# Shaping a minibinder against superoxide dismutase

Superoxide dismutase is an enzyme that converts superoxide into oxygen and hydrogen peroxide. The target chain, possibly just one domain of the protein, was: MTFQLPELSYDYDALEPHIDSLTMEIHHSKHHAGYTSKLNAAIKDTEMEGKTIEDLLENYSDNPAVRNNGGGFWNHRFFWNLMCPGGGGSPDSELLVAIESAFGSFDNMKSEFAKAAMTRFGSGWAWLCVDSGGSLFICSTANQDNPLMDKSGTPILGIDVWEHAYYKKYGPGRGDYINAWWNVVDWPAVTTLFNSAN

The site combined helical and loop surfaces, and faced an 87-residue, three-helix minibinder with this starting sequence: QLSEEEIDELEARLDERFERFQEGPGKGFSPEEQEKLFAFWRNLKVTILSFFAGDPEIAARNLAAFLRFIRTLSPEERALFLELLAE

This is the structural model for those sequences.
């Protein structure tokens, strides 16, 4: 079984002006496609062929090709699925209660998340995760690592802070990119993941 | 001009170099100094990436941003960051 580049549920220009269409096209059709093809090459003719991506990341991430290319495959699919045109605003219901419990307020959570994303040296990701007790926490990971690999938590939101994710529009302005990205977050989708993690 | 795959590889190699520097010579910096060092590195990195990606307008804009950032540093900060990164 081979992995396929997931289709986006929106056009490459649908996240403008927050994420530019040039970046979206390259990031999906070149970067994510490259991770997908290299992942397939890494598992071909091995016991890993036919396993789910989650199984590969949880159990085979000591293989560097699976770690990098499987992580890249999963991380980007996750990223696209938690953004939407007309997104932003705020969470509600159980997710908002959990955010307030863990961080004091939605604004405090955003501030701590942005700090994690800004202070990730080099390329990587910042995550909002659910721990084994059902509480929310924030972390970041290098390169294409993610919380599935070390089983530290269940991610429900993530931002790509590799410079390739933003430099064509924002140059070195990672902070401006993060601020704009809040406007495309699909909070209903994040809420669905939160509810599934409990 | 590099392909997008080669740009990813370059980005990863630049990050490895910065991480070794940060964990070595950069380890003794105050939190404020570390923020400036990271901003310096990010400006340099996107300038390098945009030159190799082959879009002259993006490359010129990112170089201009880097030069503007450098002007916000004191002469001592400029010399320190350039010397430390050249190691």
């Amino acid at each position: 079984m081979t992995f396929q580049l997931p289709e986006l549920s929106y056009d490459y220009d649908a996240l403008e002006p927050h994420i530019d269409s040039l970046t979206m096209e390259i990031h999906h059709s070149k970067h994510h496609a490259g991770y997908t093809s290299k992942l397939n090459a890494a598992i071909k003719d091995t016991e890993m062929e036919g396993k789910t991506i989650e199984d590969l990341l949880e159990n085979y991430s000591d293989n560097p090709a699976v770690r990098n290319n499987g992580g890249g495959f999963w991380n980007h699919r996750f990223f696209w699925n938690l953004m939407c045109p007309g997104g932003g605003g705020s969470p509600d219901s159980e997710l908002l209660v959990a955010i307030e419990s863990a961080f004091g307020s939605f604004d405090n959570m955003k501030s701590e998340f942005a700090k994690a994303a800004m202070t990730r040296f080099g390329s990587g990701w910042a995550w909002l995760c659910v721990d084994s007790g059902g509480s929310l926490f924030i972390c970041s990971t290098a390169n294409q690592d993610n919380p599935l690999m070390d089983k530290s938590g269940t991610p429900i939101l993530g931002i790509d802070v590799w410079e390739h994710a933003y430099y064509k529009k924002y140059g070195p302005g990672r902070g401006d990119y993060i601020n704009a990205w809040w406007n495309v977050v699909d909070w209903p989708a994040v809420t669905t993941l939160f509810n599934s993690a409990n | 001009q590099l392909s997008e795959e080669e740009i990813d590889e370059l980005e990863a190699r630049l990050d490895e170099r910065f991480e070794r520097f940060q964990e070595g010579p950069g380890k003794g910096f105050s939190p404020e100094e570390q923020e400036k060092l990271f901003a310096f590195w990010r400006n340099l990195k996107v300038t390098i990436l945009s030159f190799f990606a082959g879009d002259p307008e993006i490359a010129a804009r990112n170089l201009a941003a880097f030069l503007r950032f450098i002007r916000t540093l004191s002469p001592e900060e400029r010399a320190l960051f350039l010397e430390l990164l050249a190691e």

On the target, the site ran from His31 and Lys38, past Trp162 and Glu163, to Tyr167 and loops bearing Pro172 and Phe121. Each step altered the best design so far, called the parent sequence. All structures and binding effects here were a prediction model's estimates, and none was measured.

## Phe18→Gly/Phe38→Ala

Were the binder to take on Phe18→Gly/Phe38→Ala, the predicted result would be improved binding. Both rings had lain against the target's Phe121. Gly18 hardly reached it, but Ala38 kept contact and the binder's Trp41 now joined in, suggesting that crowding had eased. This variant became the parent sequence.

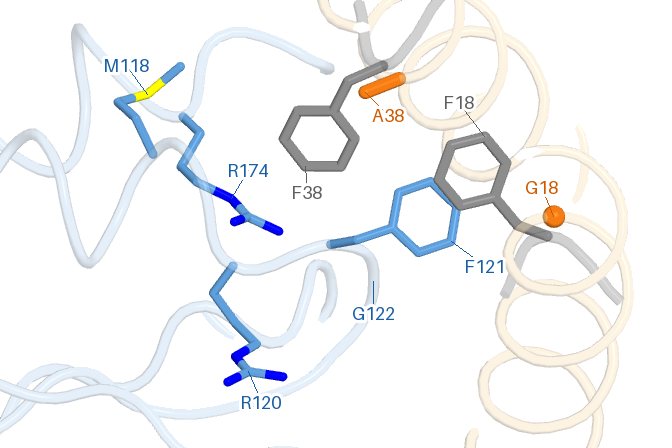
Phe18→Gly/Phe38→Ala near target Phe121 and Arg174, with old side chains gray, new ones orange and target residues blue. The close-ups each come from a single predicted structure, whose polar contacts are dashed; some don't hold up in repeat predictions, and the text doesn't count them.

## Glu19→Asp/Arg42→Asn/Val46→Leu

With Glu19→Asp/Arg42→Asn/Val46→Leu engineered in, the target was expected to find the binder a far looser partner. No reliable complex emerged. The changes removed Arg42's salt bridge to target Glu163 and altered residues touching target Phe121 and Tyr167, but blame could not be apportioned.

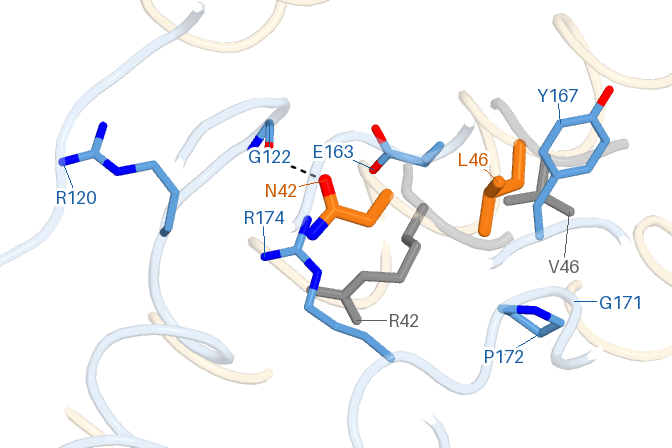
Arg42→Asn/Val46→Leu beside target Glu163, Tyr167, Pro172 and Arg174.

## Gly18→Leu/Gln22→Ile/Val46→Asp

Our calculations indicated that Gly18→Leu/Gln22→Ile/Val46→Asp strongly disfavored complex formation. Leu18 and Ile22 both touched target Phe121. On the second helix, Val46 had nestled among target Glu163, Tyr167, Gly171 and Pro172. Aspartate lost the tyrosine contact and brought negative charge close to Glu163, a plausible source of repulsion.

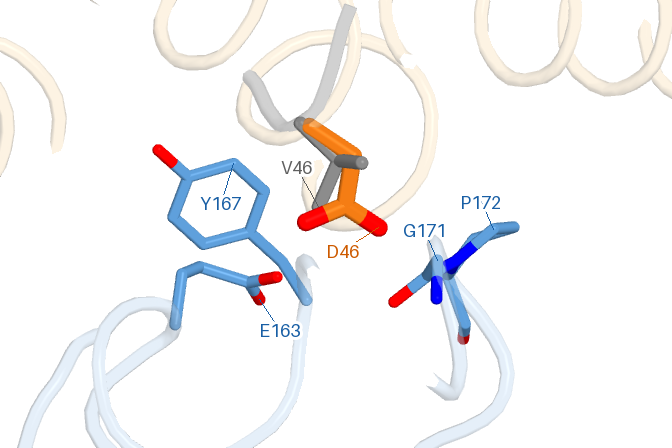
Val46→Asp among target Glu163, Tyr167, Gly171 and Pro172.

## Glu11→Gln/Ala12→Met/Gln22→Leu

Adopting Glu11→Gln/Ala12→Met/Gln22→Leu improved predicted binding. On the first helix, Gln11 kept hydrogen bonds to the backbone of target Glu163 and His164 while shedding a charge that had faced Glu163. Met12 reached target Asn143 and Trp162, where alanine had made no lasting contact, and Leu22 offered target Phe121 a nonpolar neighbor. Any of these might have helped, and all entered the parent sequence.

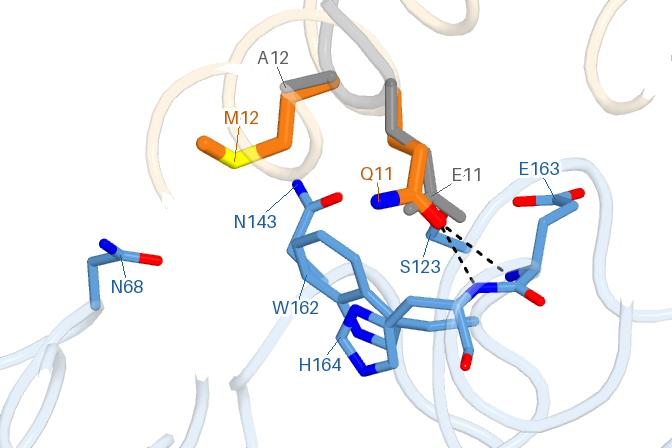
Glu11→Gln/Ala12→Met near target Asn143, Trp162, Glu163 and His164.

## Glu5→Ala/Glu19→Tyr/Leu22→Ile

Given Glu5→Ala/Glu19→Tyr/Leu22→Ile, the binder was predicted to be a much looser partner. The model could not place it with confidence. Alanine could not preserve Glu5's salt bridge to target Lys38, and the other changes reshaped the surface facing target Phe121.

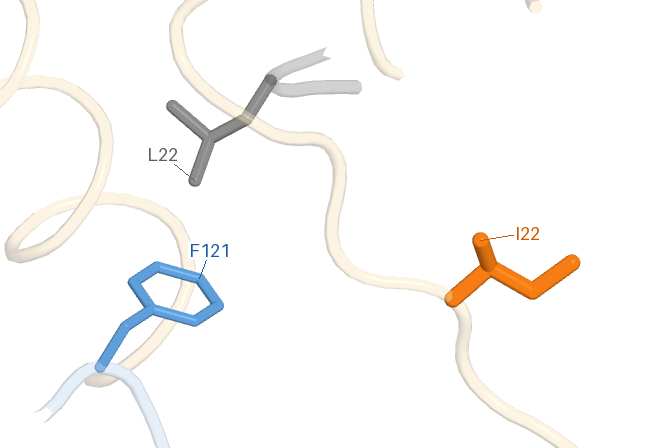
Leu22→Ile beside target Phe121, with the variant laid onto the earlier design's pose.

## Val46→Thr/Asn62→Arg

The calculations showed Val46→Thr/Asn62→Arg heavily disfavoring the complex. Threonine kept valine's contacts but put a hydroxyl in place of a methyl. Arg62, on the third helix, pressed against target Gly171 and Pro172, while the binder's Arg61 and Ala65 lost their contacts. Either buried polarity or added bulk could have been responsible.

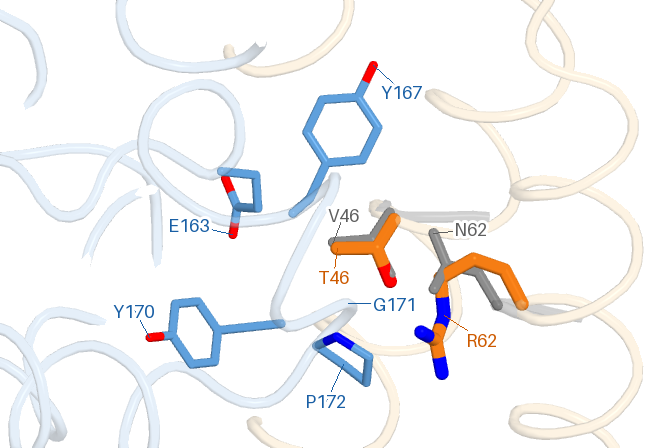
Val46→Thr/Asn62→Arg near target Tyr167, Gly171 and Pro172.

## Asp15→Gln/Gly18→Leu/Val46→Leu

Were the binder to acquire Asp15→Gln/Gly18→Leu/Val46→Leu, a large loss of binding would be expected. No dependable pose was found. Asp15 had hydrogen-bonded to target Ser123, which longer glutamine might not manage. Both leucines had also appeared in earlier unfavorable steps, though never alone.

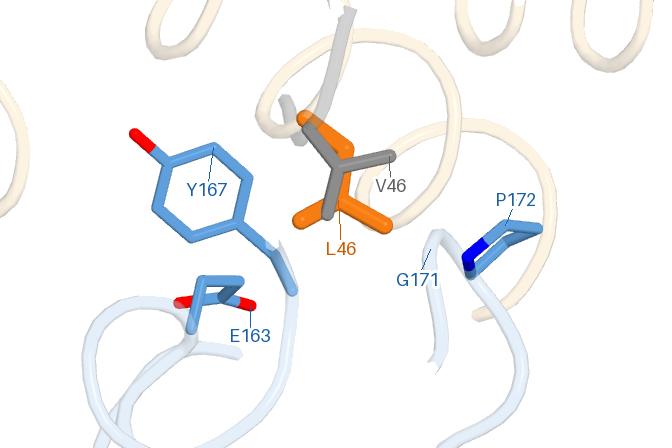
Val46→Leu beside target Glu163, Tyr167, Gly171 and Pro172.

## Glu4→Gln/Leu37→Val/Ile58→Asp

With Glu4→Gln/Leu37→Val/Ile58→Asp, the target was predicted to meet a looser partner. Gln4 preserved the contacts with target Ile26, Lys30 and His31, and position 37 stayed clear of the interface. The likeliest cost was on the third helix, where aspartate gave up Ile58's nonpolar packing against target Tyr167 and only grazed Lys168.

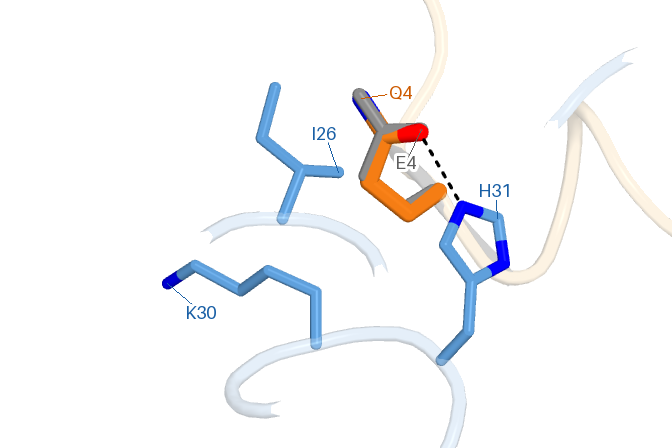
Glu4→Gln beside target Ile26, Lys30 and His31.

## Glu5→Asp/Gln11→Glu/Leu37→Phe

Our calculations found Glu5→Asp/Gln11→Glu/Leu37→Phe roughly neutral toward complex formation. Asp5 kept the salt bridge to target Lys38, and Phe37 reached target Phe121. Glu11 regained a hydrogen bond to target Ser123 but again put like charge near Glu163. Gains and costs may have cancelled, and the parent sequence stayed.

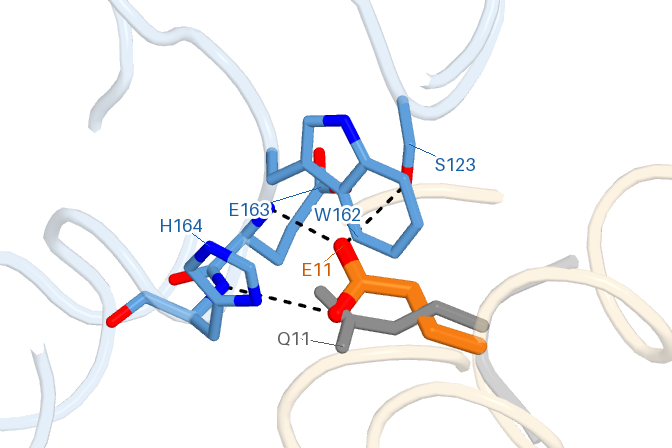
Gln11→Glu near target Ser123, Trp162, Glu163 and His164.

## Met12→Thr/Ser50→Leu/Asp55→Trp

Taking on Met12→Thr/Ser50→Leu/Asp55→Trp brought a large predicted loss of binding. Leu50 met target Tyr167 and the loop residue Trp55 met target Lys168, but short Thr12 scarcely reached target Asn143 and Trp162. The binder's Asp8 also lost its hydrogen bond to target Tyr35, so a loosened first helix may have outweighed the new contacts.

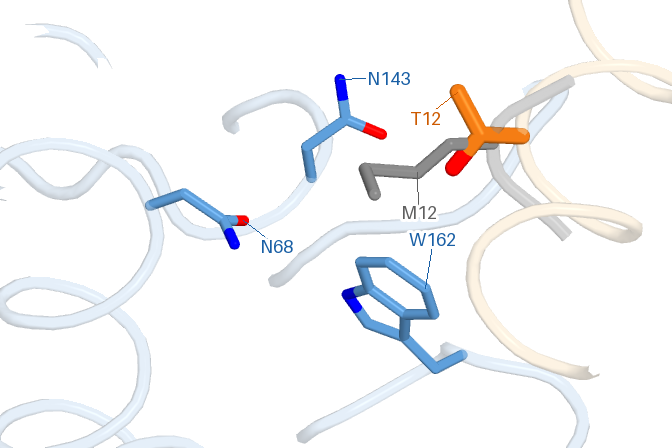
Met12→Thr near target Asn68, Asn143 and Trp162.

## Val46→Ala/Arg61→His

Carrying Val46→Ala/Arg61→His, the binder was modelled as a looser partner. Alanine still touched target Gly171 and Pro172 but fell short of Glu163 and Tyr167, probably leaving the hollow underfilled. His61 lost arginine's hydrogen bond to the backbone of target Lys168.

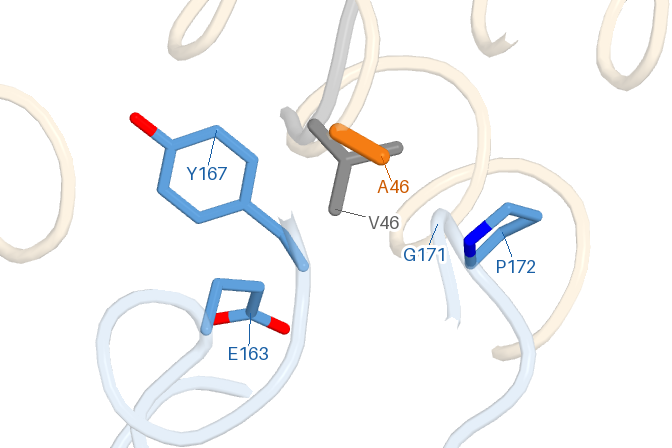
Val46→Ala among target Glu163, Tyr167, Gly171 and Pro172.

## Ser3→Asp/Leu37→Phe/Trp41→Met

The calculations indicated that Ser3→Asp/Leu37→Phe/Trp41→Met favored complex formation. Asp3 lay away from the target, while Phe37 and Met41, on the second helix, both packed against target Phe121. Phe37 had earlier been part of a neutral step, so flexible methionine may have suited it better than bulky tryptophan, although no variant isolated this. All were carried into the parent sequence.

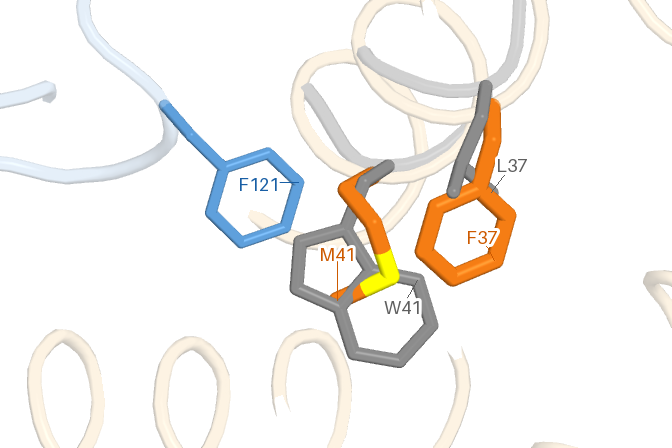
Leu37→Phe/Trp41→Met around target Phe121.

## Phe37→Leu/Lys45→Val/Ile58→Val

Were the binder to adopt Phe37→Leu/Lys45→Val/Ile58→Val, predicted binding would fall sharply. Leu37 still touched target Phe121, and Val58 kept target Tyr167 but lost Lys168. Val45 forfeited lysine's salt bridge to target Glu163 and hydrogen bond to Ser123. The binder's Asp15 now sat near Glu163, suggesting that the lysine had balanced an acidic cluster.

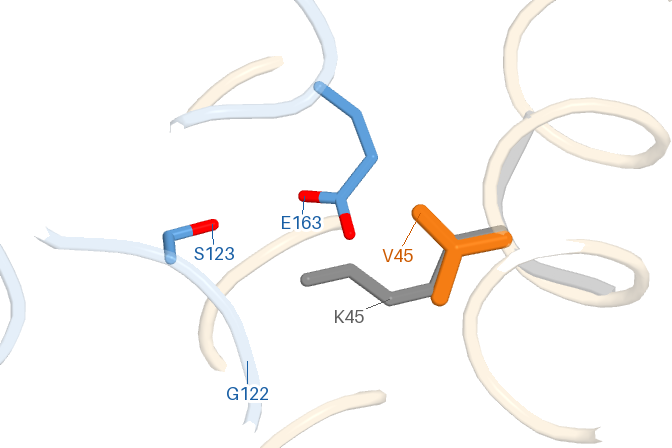
Lys45→Val near target Gly122, Ser123 and Glu163.

## Met12→Ser/Glu19→Val/Arg61→Met

With Met12→Ser/Glu19→Val/Arg61→Met built in, the target was expected to find a far looser partner. The complex had no trustworthy arrangement. Serine was probably too short to cover target Trp162, valine altered a contact with target Phe121, and methionine could not replace Arg61's hydrogen bond.

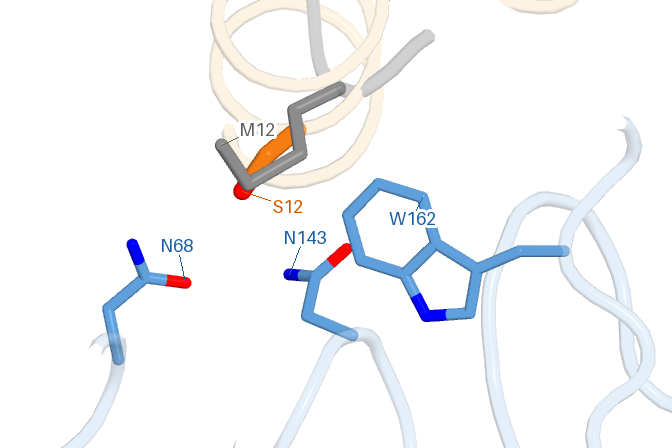
Met12→Ser near target Asn68, Asn143 and Trp162.

## Glu4→Ala/Ile7→Val/Val46→Ile

By our calculations, Glu4→Ala/Ile7→Val/Val46→Ile was about neutral toward complex formation. Ala4 lost a hydrogen bond to target His31, while Val7 settled against that residue. Ile46 kept valine's contacts and added target Tyr166. Being nonpolar and β-branched like valine probably suited it to the hollow. The parent sequence was retained.

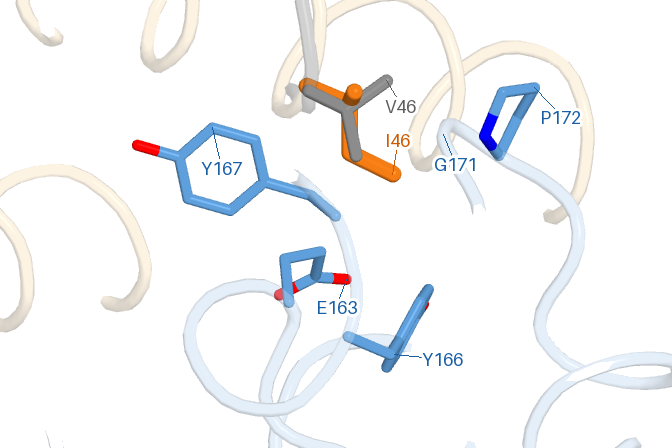
Val46→Ile among target Glu163, Tyr166, Tyr167 and Pro172.

## Glu5→Asp/Glu19→Met/Arg61→Lys

Accepting Glu5→Asp/Glu19→Met/Arg61→Lys left predicted binding essentially unchanged, and the parent sequence stood. Asp5 again paired with target Lys38, and Met19, long and unbranched like glutamate, stayed against target Phe121. Lys61 lost the hydrogen bond to target Lys168, suggesting that this bond was dispensable.

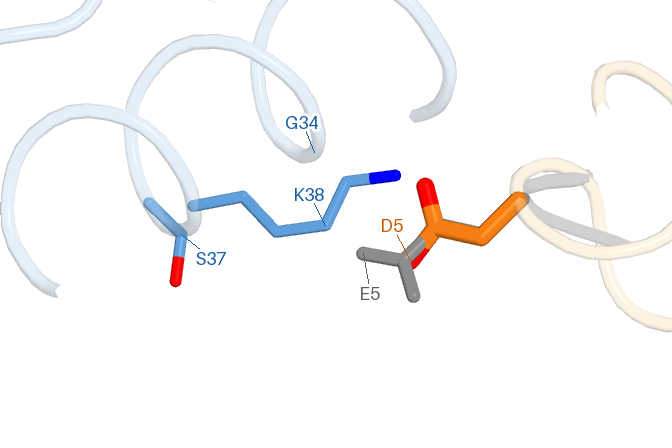
Glu5→Asp near target Gly34, Ser37 and Lys38.

## Asn43→Met/Val46→Asn/Leu49→Met

Once given Asn43→Met/Val46→Asn/Leu49→Met, the binder was computed to be a much looser partner. Met43 stayed on target Pro172, and Met49 touched target Tyr167 and Glu163. Polar Asn46 lost both of the latter contacts, and the binder's Lys45 lost its bond to target Ser123. A poorly filled hollow was again a plausible cause.

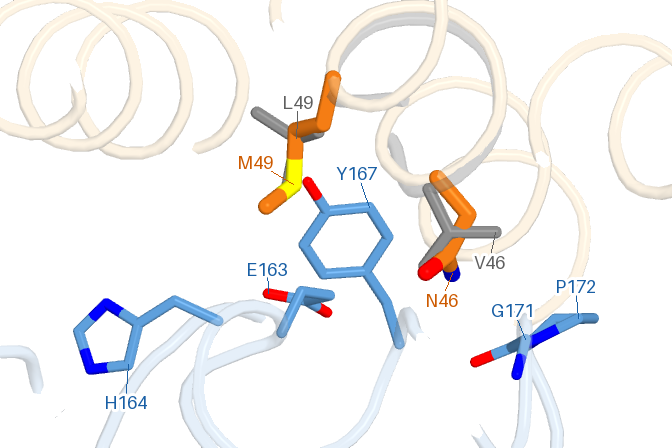
Val46→Asn/Leu49→Met near target Glu163, Tyr167 and Pro172.

## Glu4→Gln/Glu19→Val/Ala38→Asp

Our calculations indicated that Glu4→Gln/Glu19→Val/Ala38→Asp strongly disfavored the complex. No convincing pose remained. Gln4 had previously kept its contacts, so suspicion fell on the residues facing target Phe121: branched Val19, and Asp38, which would put charge against an aromatic ring.

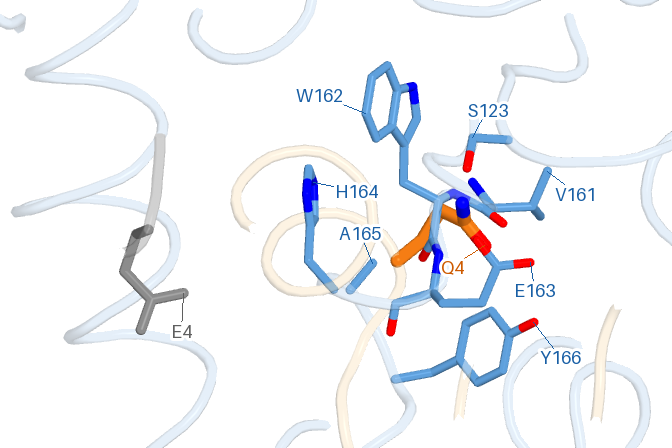
Glu4→Gln with target Ser123, Trp162 and Glu163 drawn, the variant laid onto the earlier design's pose.

## The resulting design

The best design combined Ser3→Asp/Glu11→Gln/Ala12→Met/Phe18→Gly/Gln22→Leu/Leu37→Phe/Phe38→Ala/Trp41→Met. It was predicted to bind far better than the starting design, through a confidently modelled interface. Its sequence was: QLDEEEIDELQMRLDERGERFLEGPGKGFSPEEQEKFAAFMRNLKVTILSFFAGDPEIAARNLAAFLRFIRTLSPEERALFLELLAE

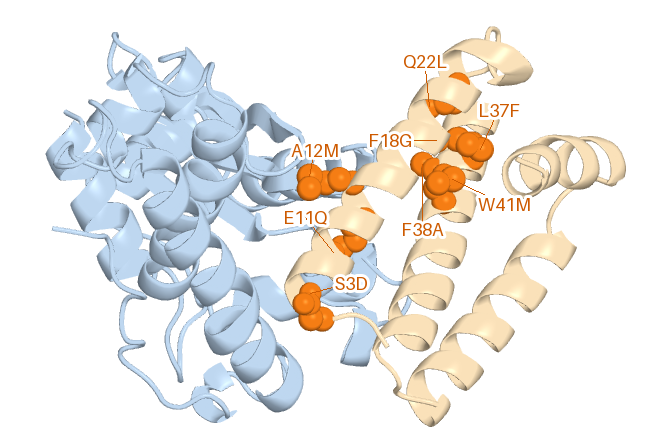
The whole final complex, with the target pale blue, the binder pale orange and side chains differing from the start as orange spheres.

## What the target asked of a binder

Because the changes came in groups, these preferences were inferences. The predictions favored surrounding target Phe121 with nonpolar but uncrowded binder residues: Leu22, Phe37, Ala38 and Met41, with glycine at 18. Position 19 tolerated long, unbranched glutamate or methionine, whereas every variant with aspartate, valine or tyrosine there lost its pose.

At the hollow by target Tyr167 and Pro172, the predictions favored valine or isoleucine at binder position 46, flanked by nonpolar Leu49 and Ile58. Variants with alanine, leucine or a polar residue at 46 all fared worse.

Around target Trp162 and Glu163, they favored binder Met12 for reach, neutral Gln11 for backbone hydrogen bonds and Lys45 for a salt bridge. Binder Asp8 and Asp15 supplied hydrogen bonds, and either acid at position 5 paired with target Lys38. The main things to avoid were shortening Met12, removing Lys45 and adding negative charge beside target Glu163 or Phe121.